The target, a predicted transcriptional regulator from Bacillota (possibly one domain of it): MSVKNHLKEIRMREYLIESKSEFARFLEVNEHAYIKWENEKSAPSMEVALMVAKKLNKKVDDIWYLG

The starting binder, a 126-residue nanobody: QVQLVESGGGLVQAGGSLRLSCAASGRTSSIQIMGWYRQAPGKQRELVAAISEVGGTKYGDFVKGRFTISRGNAKNTVYLQMNSLSVEDTAVYYCAAALPRPVGPYEVENGDADYWGQGTQVTVSS

Backbone model:
Amino acid sequence: MSVKNHLKEIRMREYLIESKSEFARFLEVNEHAYIKWENEKSAPSMEVALMVAKKLNKKVDDIWYLG
Amino acid sequence: QVQLVESGGGLVQAGGSLRLSCAASGRTSSIQIMGWYRQAPGKQRELVAAISEVGGTKYGDFVKGRFTISRGNAKNTVYLQMNSLSVEDTAVYYCAAALPRPVGPYEVENGDADYWGQGTQVTVSS
């Protein structure tokens, strides 16, 4: 069981942002951390996940889920 | 609940330019993406350009830098500046708008939009 996410779909399909770095800057998060999240190599803390969800106008479970 | 009205189409000589406009009305605050698609006779509808509410853009491969999508100050109007037009650009151009969607198969390239305009004809003469 691992944490999966929809970050790439949100970035590419909803925001039309091809650069992961640009999207990380929009979300106001560390670029290297964001890349690991999107690649499902790590997940953010609960606090950071809530901040990202608020920025995207979504709930956390709209973005992250158990696989 | 969203109406899209295109304008700016017409006849233009090859090498020329046109600017298409699309005004959205109704419940426009929930529009996430606006864009332009085109369909020539006998061809499938294809993405020309799309723009997100934060200004991200995507273009169809055939555009090759010739067209630019932009958004008006009120966010409910989008423009398509079309330069260096050729006969192959002759088509009906449709404005489209997409609302936020749950996670699932959504692709701008496949014309996954919630609202469509009636289209405006662009004809490029040689």
């Amino acid at each position: 069981m691992s944490v999966k996410n929809h970050l790439k779909e949100i970035r590419m399909r909803e925001y039309l942002i091809e650069s992961k770095s640009e999207f990380a800057r929009f979300l106001e998060v560390n670029e290297h951390a964001y890349i690991k999240w999107e690649n499902e190599k790590s997940a953010p803390s609960m606090e950071v996940a809530l901040m990202v969800a608020k920025k995207l106008n979504k709930k956390v479970d709209d973005i992250w889920y158990l696989g | 609940q969203v109406q899209l009205v295109e304008s700016g189409g017409g006849l233009v000589q090859a090498g020329g330019s046109l600017r298409l406009s699309c005004a959205a009305s109704g419940r426009t605050s929930s529009i996430q993406i606006m864009g332009w698609y085109r369909q020539a006779p006998g061809k499938q509808r294809e993405l020309v350009a799309a723009i997100s509410e934060v200004g991200g853009t995507k273009y169809g491969d055939f555009v090759k830098g010739r067209f630019t999508i932009s958004r008006g100050n009120a966010k409910n109007t989008v423009y398509l500046q079309m330069n260096s037009l050729s006969v192959e650009d002759t088509a009906v151009y449709y404005c489209a708008a997409a609302l936020p969607r749950p996670v699932g198969p959504y692709e701008v390239e496949n014309g996954d939009a919630d609202y469509w305009g009636q289209g405006t004809q662009v004809t490029v003469s040689s």

The site centres on the target's helical Arg13, Glu14 and Tyr15 and the loop that follows from Leu16. In the binder's CDR1, Gln32 hydrogen-bonds to target Glu14, and Ile33 rests against target Glu14 and Leu16. In CDR2, Ser52 hydrogen-bonds to the backbone of target Tyr15, while Val54 lies against the target's Tyr15 and Phe26. From CDR3, Glu107 forms a salt bridge with target Arg13.

All substitutions are in the binder, and numbering runs sequentially along each chain, not by an antibody scheme. Every structure and every effect on binding here is computed rather than measured.

## Step 1: position 104

When p.Gly104Pro is introduced into the starting design, predicted binding improves. The glycine has no steady contact with the target, and the proline only grazes target Glu9. The gains are next door: binder Val103 now meets target Asp62, and the backbone of binder Pro105 hydrogen-bonds to target Arg13. Proline probably stiffens CDR3 in a useful shape. This variant becomes the current lead.

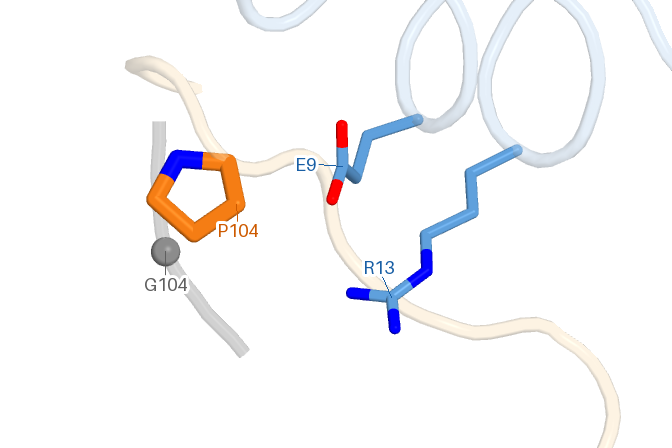
The p.Gly104Pro substitution near target Glu9 and Arg13, with the old side chain gray, the new one orange and target residues blue. Throughout, dashed lines are the polar contacts of just the one model drawn; the text counts only contacts that most of the models share.

## Step 2: position 32

With p.Gln32Lys, modelled binding stays put. The lysine gives up glutamine's hydrogen bond and packing with target Glu14 and bonds to target Tyr15 instead, while binder Pro105 loses its hold on target Arg13. The exchange appears to come out even, and Gln32 stays.

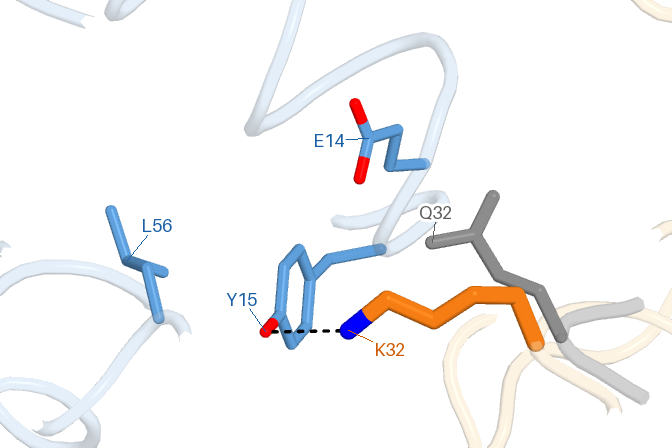
The p.Gln32Lys substitution with target Glu14, Tyr15 and Leu56.

## Step 3: position 32

Carrying p.Gln32Asp, the nanobody is predicted to bind far worse than the current lead. It cannot be placed reliably on the target, so there are no new contacts to read. A likely cause is that a hydrogen-bond partner of target Glu14 has become a shorter, negatively charged group that would repel it.

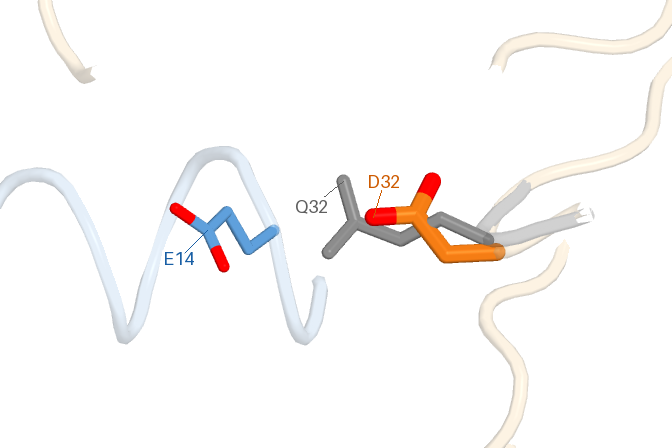
The p.Gln32Asp variant laid onto the earlier pose, beside target Glu14.

## Step 4: position 53

Introduce p.Glu53Asn and you get an improvement in computed binding. Both residues merely brush target Tyr15. Elsewhere, binder Gln32 shifts its hydrogen bond to the backbone of target Glu14, and binder Pro105 loses its backbone bond to target Arg13. These contacts do not explain the gain, though shedding a negative charge near a site with several acidic residues may help. Asn53 joins Pro104 in the current lead.

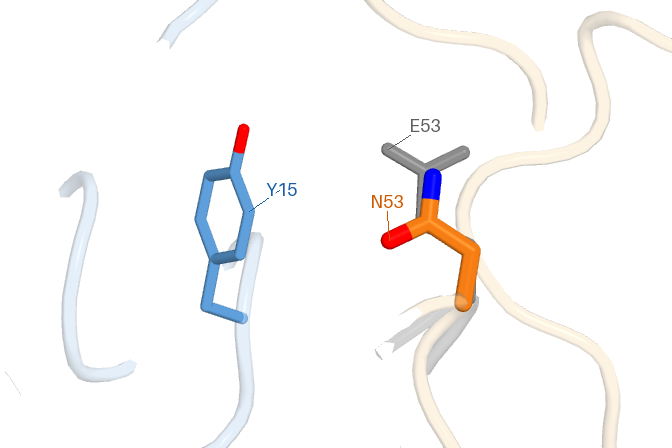
The p.Glu53Asn substitution beside target Tyr15.

## Step 5: position 33

With p.Ile33Trp in place, the target is predicted to be engaged less well than by the current lead. Isoleucine sits snugly against target Glu14 and Leu16, whereas tryptophan only skims those residues and Arg13. The larger side chain makes poorer contact, presumably because its flat, rigid ring cannot settle into the same space.

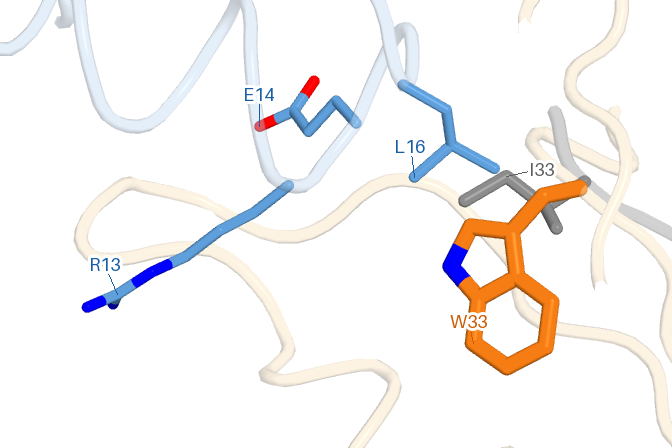
The p.Ile33Trp substitution with target Arg13, Glu14 and Leu16.

## Step 6: position 53

The p.Asn53Asp variant is, by prediction, a far worse binder than the current lead. Asparagine has only a glancing contact with target Tyr15, yet aspartate leaves no trustworthy model of the complex. The two are nearly the same shape, which points to charge and fits asparagine's earlier advantage over glutamate.

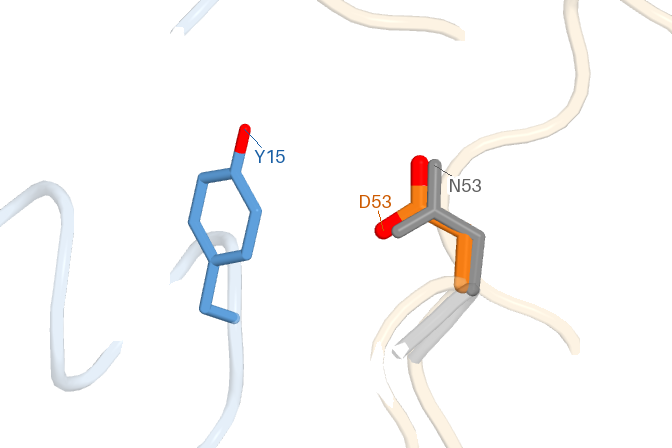
The p.Asn53Asp variant laid onto the earlier pose, beside target Tyr15.

## Step 7: position 103

When p.Val103Gly goes into the current lead, predicted binding weakens. In that lead the valine leans on target His6; glycine loses this contact and keeps just a faint one with target Asp62. The missing nonpolar side chain is a plausible cause, and a more flexible CDR3 may add to the cost.

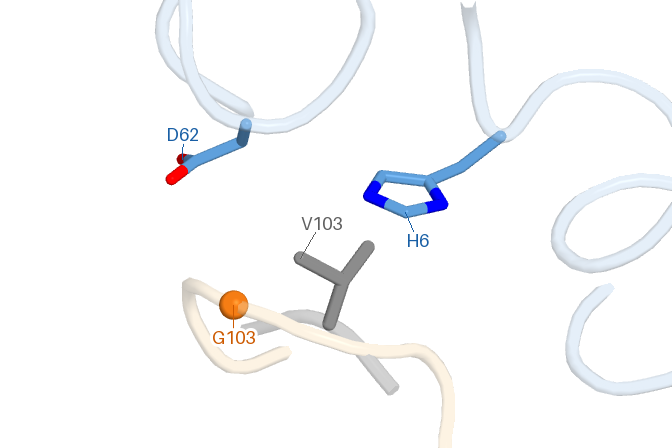
The p.Val103Gly substitution with target His6 and Asp62.

## Step 8: position 33

What happens with p.Ile33Thr is that modelled binding goes down. Threonine gains a hydrogen bond to the backbone of target Glu14 but loses isoleucine's packing against target Glu14 and Leu16, and binder Pro105 comes away from target Arg13. The polar bond seems a poor exchange for close nonpolar contact.

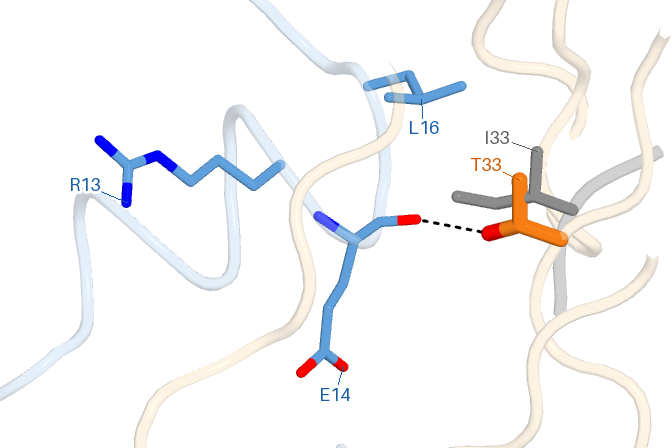
The p.Ile33Thr substitution with target Arg13, Glu14 and Leu16.

## Step 9: position 51

Carrying p.Ile51Val, the nanobody is expected to bind much like the current lead. Either side chain only just reaches target Leu16, so trimming a carbon appears to remove little that the interface uses. Ile51 is retained.

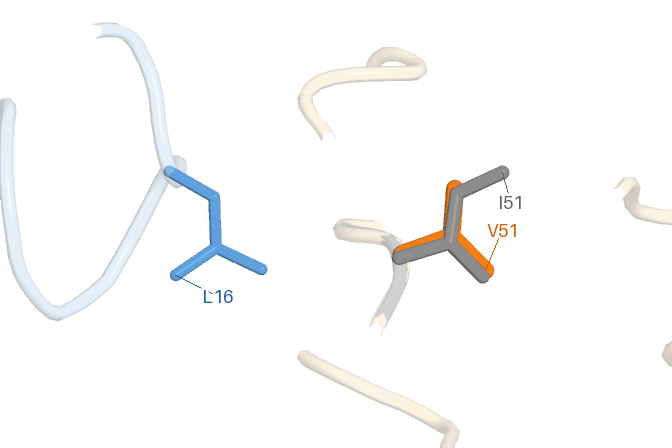
The p.Ile51Val substitution beside target Leu16.

## Step 10: position 56

Introduce p.Gly56Tyr and the result is a decline in predicted binding. Glycine lies lightly along target Tyr15, Leu16 and Ile17. Tyrosine presses against the latter two and hydrogen-bonds to target Glu22. In CDR3, however, binder Arg101 loses its backbone bond to target Lys58, and binder Pro105 lifts off target Arg13 and Glu14. Making room for the ring may tilt the whole nanobody.

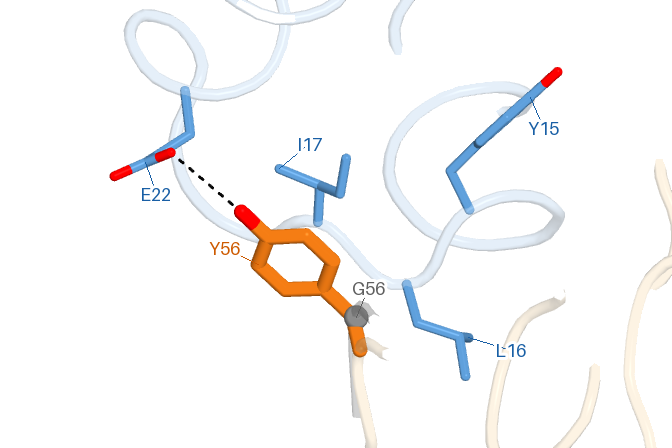
The p.Gly56Tyr substitution with target Tyr15, Leu16, Ile17 and Glu22.

## Step 11: position 107

With p.Glu107Leu in place, the modelled hold on the target is weaker than the current lead's. Glutamate lies against target Arg13 and forms a salt bridge with it. Leucine cannot pair with that charge and scarcely meets the arginine, which also loses its packing with binder Pro105. Here a negative charge appears to be useful.

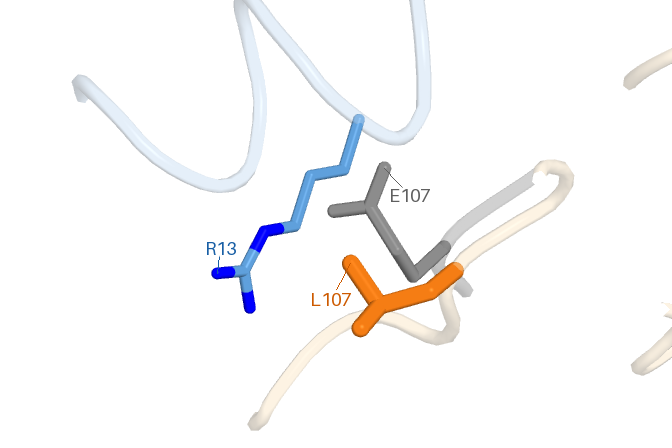
The p.Glu107Leu substitution beside target Arg13.

## Step 12: position 56

The p.Gly56Phe variant is computed to be a far worse binder than the current lead. Where glycine makes only light contact, the ring packs against target Leu16, Ile17 and Glu22, so the contacts alone do not account for the drop. Bulk may again be the trouble, now without tyrosine's hydroxyl to satisfy the target's carboxylate.

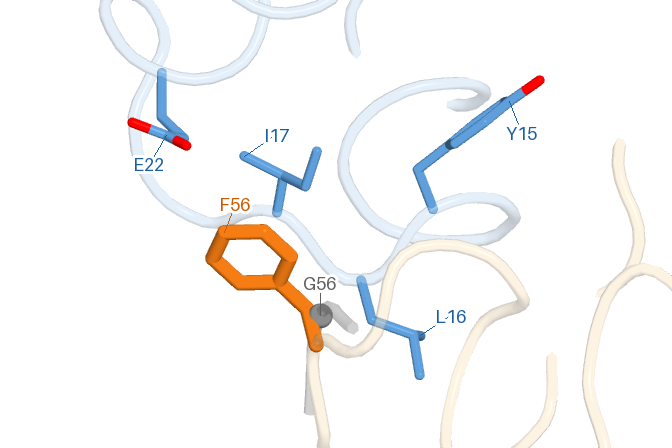
The p.Gly56Phe substitution with target Tyr15, Leu16, Ile17 and Glu22.

## Step 13: position 101

When p.Arg101Tyr is introduced, predicted binding is weakened. The arginine's backbone hydrogen bond to target Lys58 gives way to tyrosine packing against target Glu14, and binder Pro105 loses its own contact with that glutamate. Since the lost bond comes from the backbone, the side chain probably influences how the loop lies; losing a positive charge may also matter.

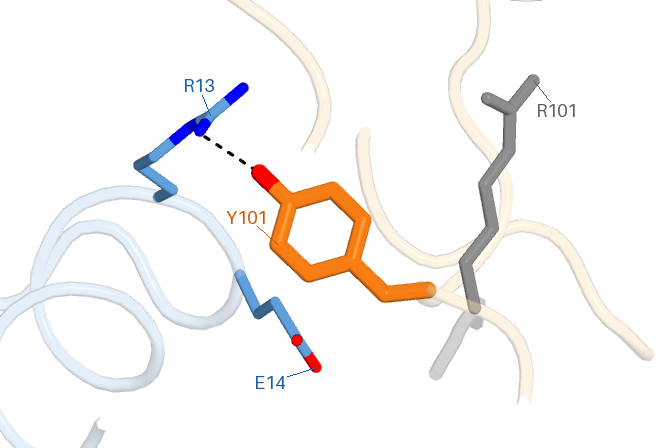
The p.Arg101Tyr substitution with target Arg13 and Glu14.

## Step 14: position 57

With p.Thr57Tyr, computed binding stays about where it is. Both residues make the same backbone-to-backbone hydrogen bond with target Leu16, which probably explains why such a different side chain is tolerated. The current lead keeps Thr57.

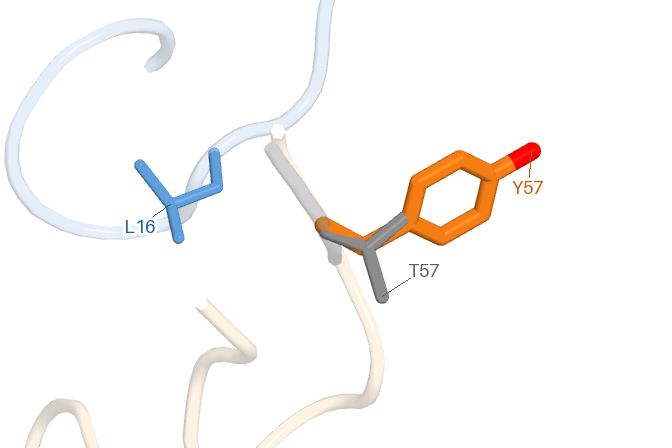
The p.Thr57Tyr substitution beside target Leu16.

## Step 15: position 56

Carrying p.Gly56Leu, the nanobody is predicted to bind far worse than the current lead. Glycine's light contact with target Tyr15, Leu16 and Ile17 is replaced by no dependable arrangement at all. With an aliphatic side chain faring badly as well as the aromatic ones, the position seems to need either glycine's small size or its backbone freedom.

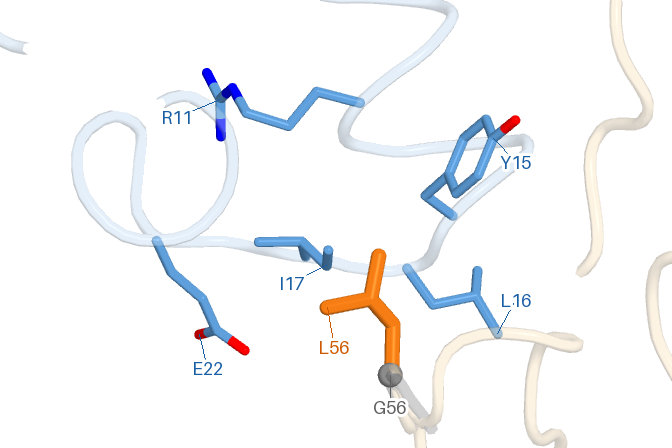
The p.Gly56Leu variant laid onto the earlier pose, with target Arg11, Tyr15, Leu16, Ile17 and Glu22.

## Step 16: position 33

Introduce p.Ile33Val and you get a decline in modelled binding. Isoleucine's packing against target Glu14 and Leu16 fades to marginal contact with these and Arg13, and binder Pro105 no longer rests on target Arg13. The same trimming is harmless at binder position 51, but here isoleucine's full reach seems to be needed.

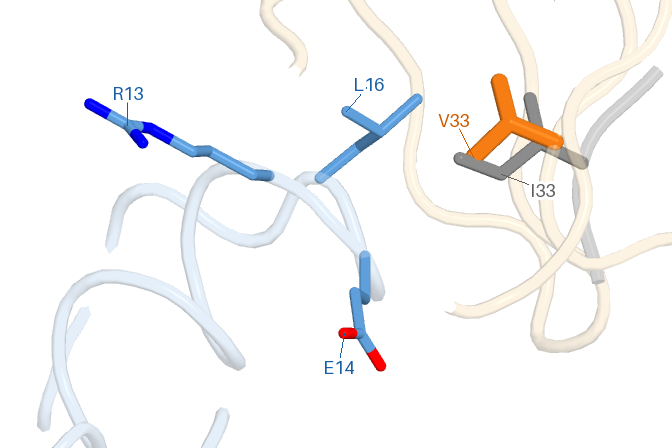
The p.Ile33Val substitution with target Arg13, Glu14 and Leu16.

## Step 17: position 103

With p.Val103His in place, the target is predicted to be engaged about as well as by the current lead. Histidine takes over valine's contact with target His6, although binder Glu107 loses its packing against target Arg13. Set beside the glycine result, this suggests that reaching target His6 matters more than the exact chemistry. Val103 stays.

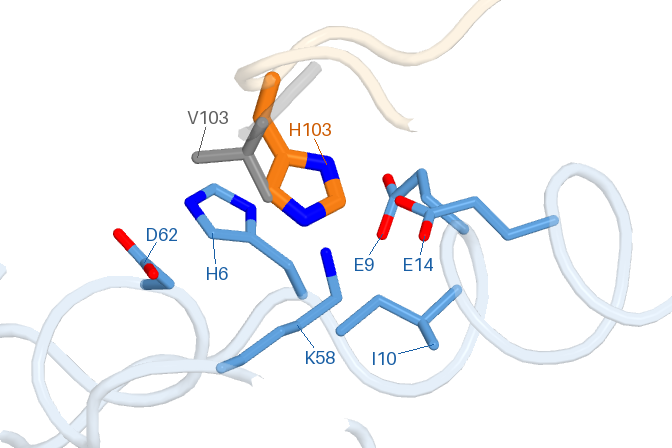
The p.Val103His substitution with target His6, Glu9, Ile10, Glu14, Lys58 and Asp62.

## Step 18: position 32

The p.Gln32Glu variant comes out as a far worse predicted binder than the current lead. Glutamine lies against target Glu14 and bonds to its backbone, while glutamate yields no convincing complex. Glutamate has the same length but carries a negative charge and cannot donate a hydrogen bond. Given that aspartate also fares badly and lysine is tolerated, those differences are the likely cause.

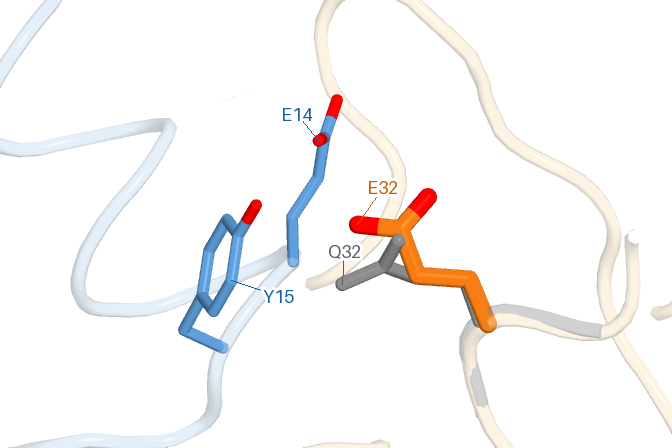
The p.Gln32Glu variant laid onto the earlier pose, with target Glu14 and Tyr15.

## Step 19: position 105

When p.Pro105Asp is introduced into the current lead, predicted binding improves. The position itself loses contact: proline rests on target Glu9, Arg13 and Glu14, whereas aspartate only grazes Arg13. Its neighbours gain, however. The backbones of binder Arg101 and Pro102 form hydrogen bonds to target Glu14 and Lys58 respectively, and binder Pro104 settles against target Glu9. No new salt bridge appears, so the benefit probably comes from letting CDR3 reseat. Asp105 is kept.

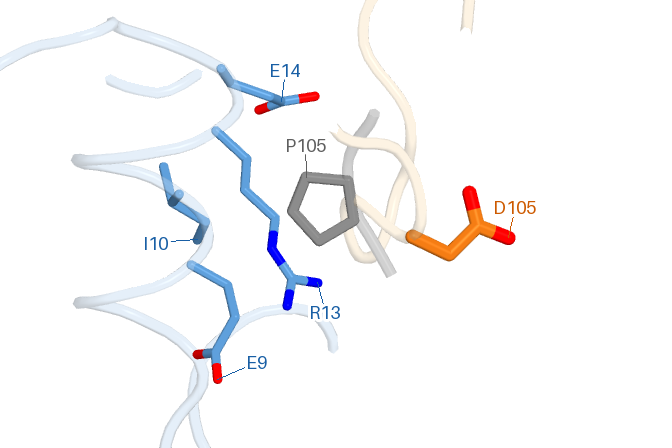
The p.Pro105Asp substitution with target Glu9, Ile10, Arg13 and Glu14.

## The resulting design

The best design of the series carries p.Glu53Asn + p.Gly104Pro + p.Pro105Asp: QVQLVESGGGLVQAGGSLRLSCAASGRTSSIQIMGWYRQAPGKQRELVAAISNVGGTKYGDFVKGRFTISRGNAKNTVYLQMNSLSVEDTAVYYCAAALPRPVPDYEVENGDADYWGQGTQVTVSS

It is predicted to bind far better than the starting nanobody, with moderate confidence in the modelled interface.

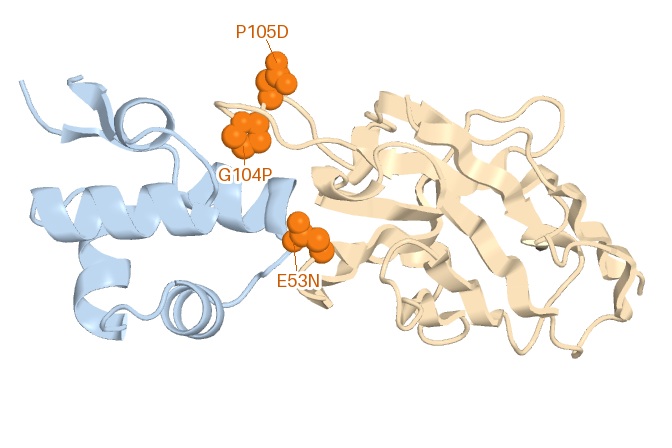
The whole final complex, with the target pale blue, the binder pale orange and the side chains that differ from the start as orange spheres.

## What this target wants

In CDR1, the predictions favor a hydrogen-bond donor at binder position 32, glutamine or lysine, and isoleucine at 33 to fit against target Glu14 and Leu16. In CDR2 they favor neutral asparagine at 53 and glycine at 56. Binder Ser52 and Val54 hold the patch around target Tyr15 in both the starting and final models, though neither is varied. Binder position 57 bonds through its backbone and accepts tyrosine, while the peripheral position 51 accepts valine.

In CDR3, the favored arrangement lets the backbone of binder Arg101 and Pro102 reach target Glu14 and Lys58, with valine or histidine at 103 against target His6. Proline is favored at binder position 104, where it finally rests on target Glu9, Ile10 and Glu14, but aspartate is preferred to proline at 105. Binder Glu107 supplies the charge partner for target Arg13.

On the binder, the predictions argue against acids at 32 and 53, against larger, shorter or polar replacements for Ile33, and against tyrosine at 101, glycine at 103 or loss of the salt bridge at 107. They also disfavor bulk at 56, even when it adds local contacts.